Side-chain replacements in a nanobody against a WYL domain protein

Target, a WYL domain-containing protein from an unclassified Nitrosospira: MFETIKQKNRTGPVPRRTDLETTLCEAIRSKTRIRLHYKNEGHFRTFEPYIIYESAGRILVAGVQIKDDSRTLSTSGWREFEVDWVNTILRIRETFRPDPEFSPFKAKFGTNVICVVDRI

Starting nanobody: DVQLVESGGGLVQPGGSLRLSCAYSGSISNIIFLDWYRQAPGKERELVAGINIPVGGSADSTNYADSVKGRFTISRDSAKNTVYLQMNSLKPEDTAVYYCNAIVYRGGGRYDYWGQGTQVTVSS

Predicted structure:
């Protein structure tokens, strides 16, 4: 058994990451792009956060990925991340204009929306 | 509000070194960027080096203007609320007023705060 630890320890309770939720909500409200480091990935992703919501006991942030720094893929599109597995957030200078087709009223978001982008 | 106070400027010969300091205070918990800019006479203010402060478990992210890479180092001591610019191998073209800048993110807006500046003169 390795004594080295992995991110998101598998033993004992993991506190909810309110610092990350607050940071993500600030980026959502300001329509600011972020870079995030997720799970044990060796790279950052550039991401436009739209909404934070609760689903099945998990807190999710969803939005549009612009870039994956792995350099092997040019991948853009809608992505969802479990906030508890986000390691690092960098707020960056670029902003975004929200997709006019985005709707916070889709059934998947339910009644458990924590924060959502202002489309105007 | 954030207050910024620069120090450490002065006169130095080419090839010399200086360390600039910027003490920041006030409502500092929401600082996103701590940057050094410079402005030479008759020129636009330009970014020299910057720190992007992450949320989570990573170290600060740093960036540099091409003209100073390998010669200048930005660092931060969070316990002292101070950002530093170590300037080595100084050249006459580094002569400028150096400004500390903080960008704060609050209430859906971004706010810039500036220090008064410190003069760096590189002259033989």
């Amino acid at each position: 058994m390795f004594e080295t630890i992995k991110q998101k320890n598998r033993t004992g309770p993991v506190p909810r990451r309110t610092d990350l939720e607050t940071t993500l909500c600030e980026a959502i409200r300001s329509k600011t792009r972020i870079r995030l480091h997720y799970k044990n990935e060796g790279h950052f992703r550039t991401f436009e956060p739209y909404i934070i919501y609760e689903s099945a006991g998990r807190i999710l942030v969803a939005g549009v990925q612009i870039k994956d720094d792995s350099r092997t893929l040019s991948t853009s599109g809608w992505r969802e991340f479990e906030v508890d597995w986000v390691n690092t957030i960098l707020r960056i200078r670029e902003t975004f204009r929200p997709d006019p087709e985005f709707s916070p009223f889709k059934a998947k978001f339910g009644t458990n929306v924590i924060c959502v982008v202002d489309r105007i | 509000d954030v207050q910024l106070v620069e120090s450490g400027g002065g006169l130095v010969q080419p090839g010399g070194s200086l360390r600039l300091s910027c003490a920041y205070s006030g409502s500092i918990s929401n600082i996103i960027f701590l940057d050094w800019y410079r402005q030479a006479p008759g020129k636009e203010r330009e970014l020299v080096a910057g720190i992007n402060i992450p949320v989570g478990g990573s170290a600060d992210s740093t960036n540099y203007a091409d003209s100073v890479k390998g010669r200048f180092t930005i660092s931060r001591d969070s316990a002292k609320n101070t950002v530093y610019l170590q300037m080595n191998s100084l050249k006459p073209e580094d002569t400028a007023v150096y400004y500390c800048n903080a960008i704060v993110y609050r209430g859906g807006g971004r706010y810039d705060y500036w220090g008064q500046g410190t003069q760096v003169t590189v002259s033989s």

The site centred on the target strand N87 to R91, the following loop (I92, R93, T95) and a helical face from D19 to S30, with loop residues K8 and T32 also involved. Numbering is sequential along each chain and follows no antibody scheme. All structures and outcomes were computed, and none was confirmed by experiment. Each mutant was made from the best design at that point, called the parent.

1. R110M replaced a CDR3 arginine that only grazed target R93. Computed against the parent, it was strongly negative for binding. No reliable binding pose emerged, and so light a contact did not explain the loss.

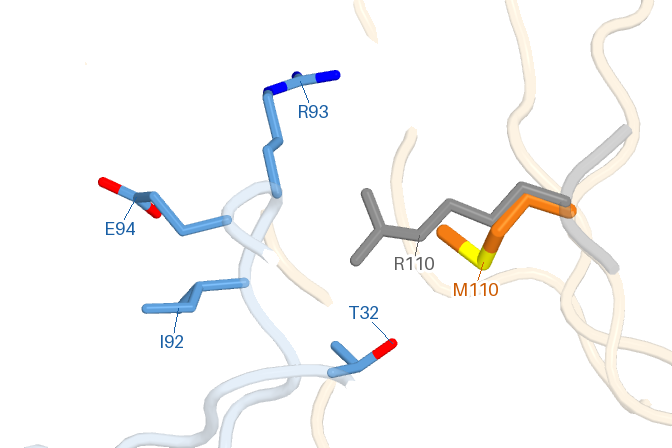
R110M overlaid on the parent's pose, with the old side chain gray, the new one orange, and target T32, I92, R93 and E94 blue. In every panel, a dashed line is a polar contact in that particular model; the discussion ignores those that don't recur across predictions.

2. G56R changed a CDR2 glycine that brushed target N87 and T88. It yielded a far looser predicted binder. The nanobody could not be placed with confidence, perhaps because the added positive charge was unwelcome near target R17.

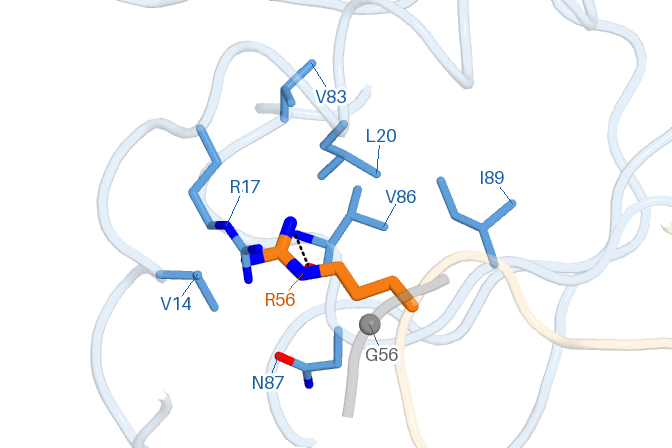
G56R with target R17, L20, N87 and I89.

3. G108D put an acid in CDR3, where the glycine had only skimmed target S30. In the prediction it seemed binding-neutral, and it was not kept. D108 found no stable partner, which probably left its charge with little to contribute.

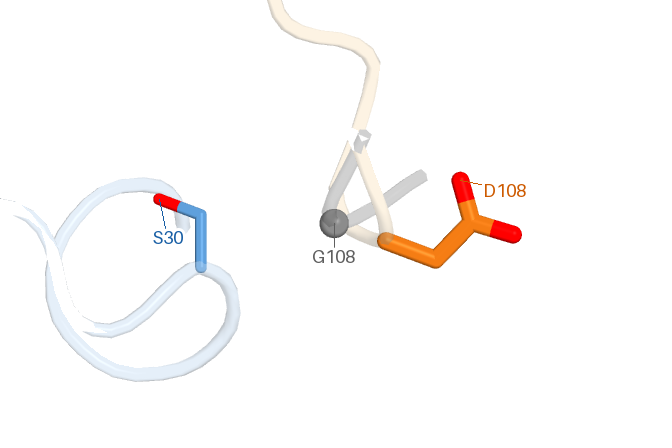
G108D beside target S30.

4. N52E replaced a CDR2 asparagine that lay against target L90 and hydrogen-bonded to the backbone of target R91. The computed binding call was a large loss. No dependable pose remained. Glutamate is longer, charged and lacks the amide's hydrogen-bond donor, so it may have been a poor match for that backbone.

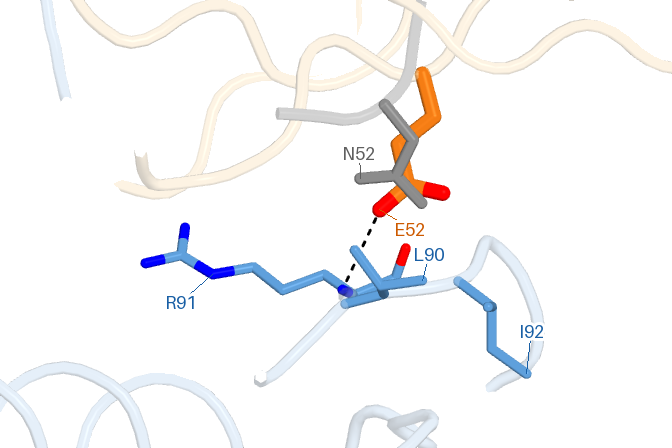
N52E with target L90, R91 and I92.

5. N52S, I53L and Y105R came together. In the parent, N52 met target L90 and R91, the I53 backbone bonded to target R91, and Y105 in CDR3 covered target E26, S30 and T32, hydrogen-bonding to the last. The predicted outcome was a large loss of affinity. With no trustworthy pose and three simultaneous changes, no single replacement could be blamed.

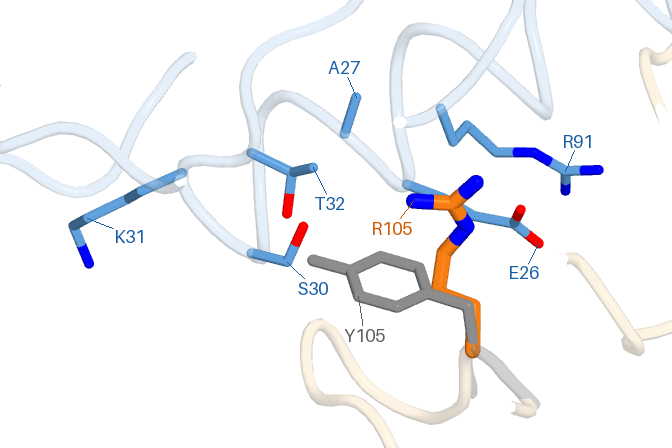
Y105R overlaid on the parent's pose, with target E26, S30, T32 and R91.

6. D35Y replaced the CDR1 aspartate that formed a salt bridge with target R93. The modelled complex weakened greatly. It had no reliable arrangement, probably because a bulky, neutral ring could not stand in for the arginine's charge partner.

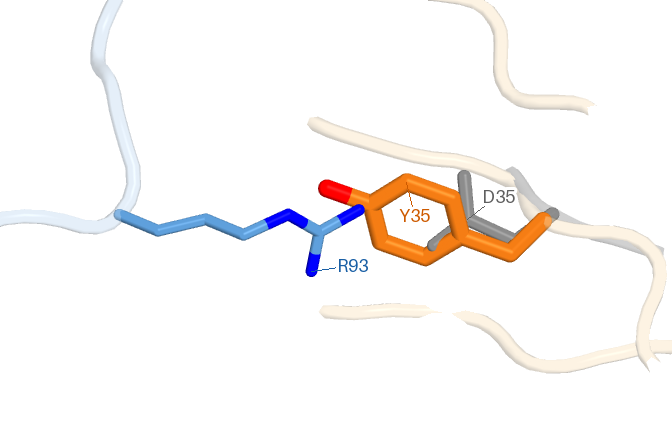
D35Y overlaid on the parent's pose, with target R93.

7. R110S put a small polar residue in place of the CDR3 arginine that brushed target R93. Relative to the parent, computed binding fell sharply. Serine, like methionine, left no convincing pose. That suggested a need for arginine itself, although its contacts did not show why.

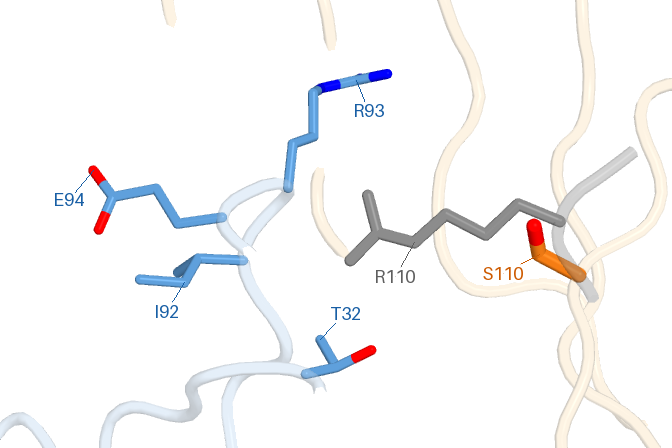
R110S with target T32, I92, R93 and E94.

8. G56Y placed a ring at the CDR2 glycine beside target N87 and T88. It yielded a predicted binder about equal to the parent and was not kept. The pose shifted, and Y56 hydrogen-bonded to target R17, rested on target L20, N87 and I89, and paired backbones with that isoleucine. Binder V55 and Y105 gained packing on target I89 and R91 respectively, while binder I32 and I53 lost their contacts with R91. These changes may have cancelled out, and size alone seemed unlikely to explain the G56R result.

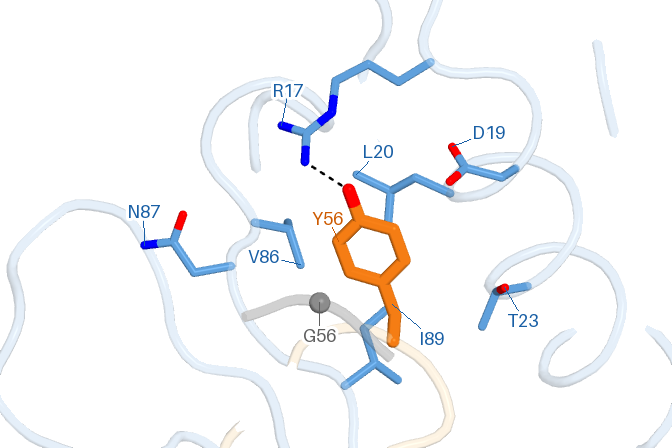
G56Y with target R17, L20, N87 and I89.

9. I32L and F33H in CDR1 were combined with G57T in CDR2. I32 had leaned on target R91 and F33 on target I92 and R93, while G57 scarcely reached target N87 and T88. The set seemed to hurt predicted binding badly, leaving the pose uncertain. Losing the nonpolar phenyl ring was one possible cause, but none of the replacements was isolated.

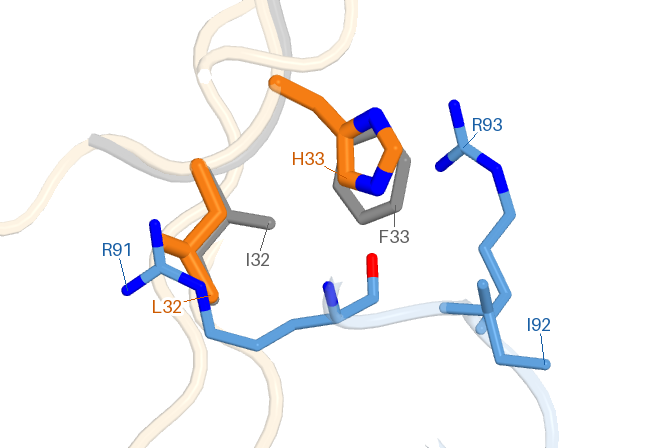
F33H and I32L overlaid on the parent's pose, with target R91, I92 and R93.

10. S58V replaced a CDR2 serine that hydrogen-bonded to target T88. The computed call was essentially no change in binding, so the parent stayed. V58 rested against the same threonine, suggesting that the hydrogen bond was dispensable or that packing made up for it.

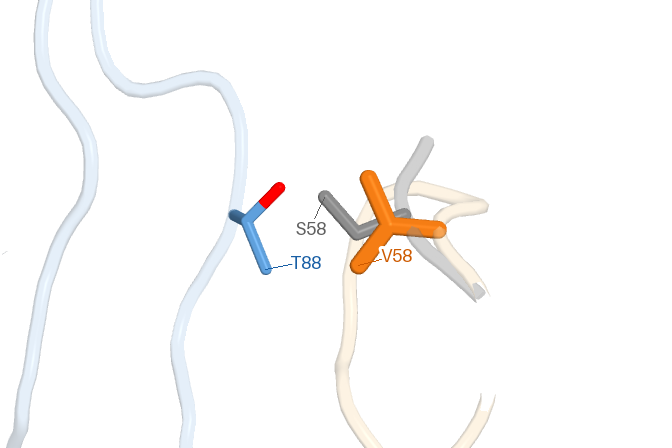
S58V beside target T88.

11. I32V trimmed a methyl group from the CDR1 residue lying against target R91. The predicted outcome was a gain of affinity, and this mutant became the parent. V32 kept that contact, and the backbones of binder G107 and G108 gained hydrogen bonds to target E26. The smaller side chain may have let CDR3 settle against the helix.

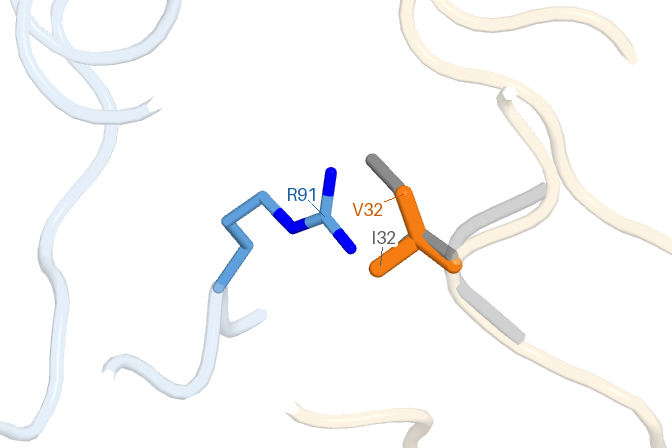
I32V beside target R91.

12. V55W enlarged a CDR2 valine that sat on target T23 and paired backbones with target I89. The modelled complex became much weaker, with no credible pose. Tryptophan was probably too large to fit beside the helix while preserving the backbone pairing.

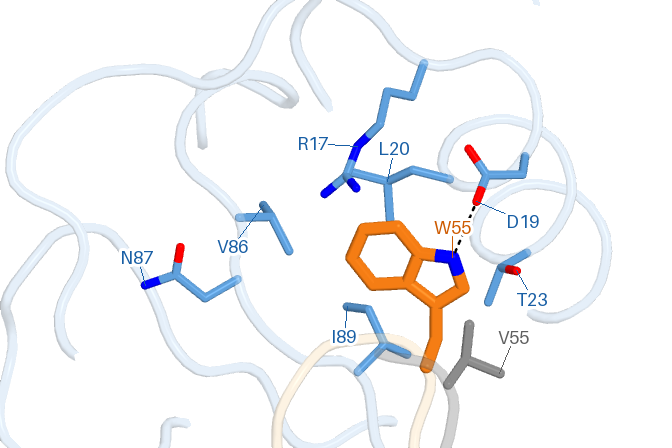
V55W with target D19, L20, T23 and I89.

13. I53R, G57L and Y105T were made together. In this parent, the I53 backbone bonded to target R91, G57 paired backbones with target N87, and Y105 lay on target T32 and R91 while bonding to the target I92 backbone. The computed result was negative for binding. In a shifted pose, R53 grazed target L90, L57 met target T88 and T105 met target S30. Binder R110 gained packing on target T95, but binder G107 and G108 lost their bonds to target E26. The lost backbone bonds may have outweighed the new packing.

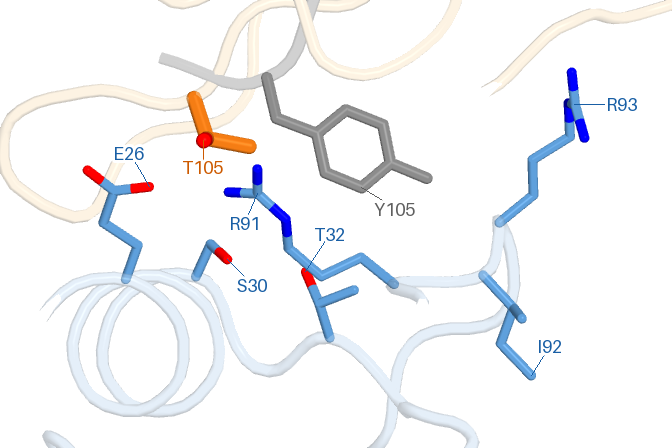
Y105T with target E26, S30, T32, R91 and I92.

14. N52S, G57D and Y105L changed the asparagine on target L90 and R91, the glycine paired with target N87, and the tyrosine on target T32, R91 and I92. Together they yielded a tighter predicted binder, which became the parent. S52 stayed on target L90 and bonded to target R93, and L105 lay on target E26 and T32. D57 kept the backbone pairing and added a salt bridge to target K8 and a backbone bond to target T88. Binder N63 and the I51 backbone also bonded to target R93, and binder R110 reached target T95. The new charge pair plausibly helped, though the gain belonged to the set. Serine at 52 was evidently acceptable here, despite its presence in mutant 5.

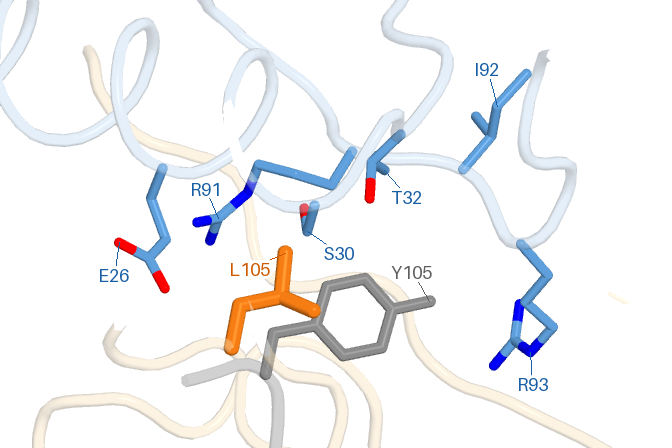
Y105L with target E26, S30, T32 and R91.

15. S58G removed a CDR2 side chain that now rested on target T88. It seemed to help predicted binding and was carried forward. G58 bonded to that threonine through its backbone, and binder S52 switched its hydrogen bond from target R93 to the target R91 backbone. Since valine had been tolerated in an earlier parent, backbone freedom was a likelier reason than relief of crowding.

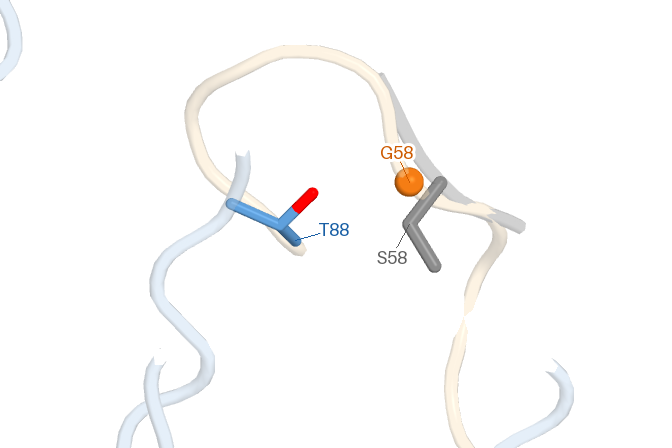
S58G beside target T88.

16. N30I, V55L and R110P altered all three CDRs. N30 had brushed target E26, and V55 had nestled against target D19, L20 and T23 while pairing with target I89. R110 had hydrogen-bonded to target T32 and lain on target T95. The computed binding call was a large loss, and no reliable pose was found. Earlier losses at 55 and 110 made both suspects, without clearing N30I.

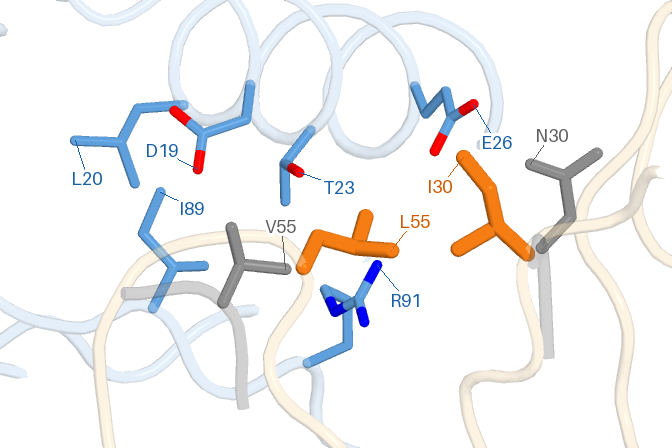
V55L and N30I overlaid on the parent's pose, with target D19, L20, T23, E26 and I89.

The best design was mutant 15, carrying I32V, N52S, G57D, S58G and Y105L. Its predicted binding was far better than that of the starting nanobody, and its interface was modelled with confidence.

Final sequence: DVQLVESGGGLVQPGGSLRLSCAYSGSISNIVFLDWYRQAPGKERELVAGISIPVGDGADSTNYADSVKGRFTISRDSAKNTVYLQMNSLKPEDTAVYYCNAIVLRGGGRYDYWGQGTQVTVSS

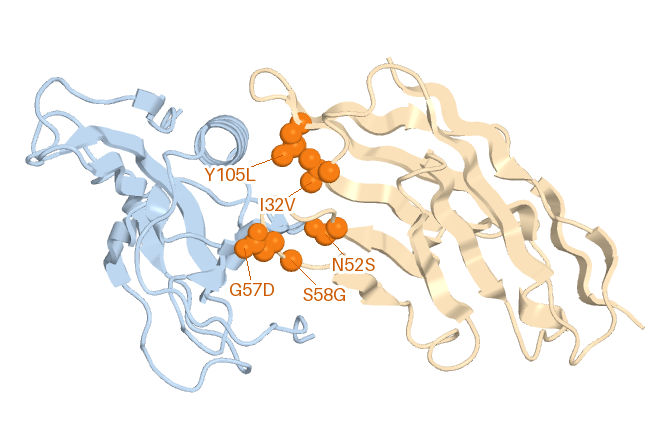
The whole final complex, with the target pale blue, the binder pale orange and the side chains that differ from the start as orange spheres.

The predictions favored a CDR2 that gripped the target's N87 to R91 strand through the backbones of binder I53, V55, D57 and G58. Compact side chains suited this loop: a small hydrogen-bond donor at 52, valine at 55 against the helix, an acid at 57 facing target K8, and glycine at 58. Binder P54 and S61 covered target L90. In CDR1, the preference was for valine at 32 and phenylalanine at 33 along target R91 to R93, with binder D35 and framework N63 holding that last arginine. In CDR3, arginine was favored at 110, near target T32 and T95, while leucine was acceptable at 105 without being a main final contact.

The predictions argued against bulk at 55, arginine at 56, glutamate at 52, and giving up either the acid at 35 or the arginine at 110, however marginal that arginine first looked.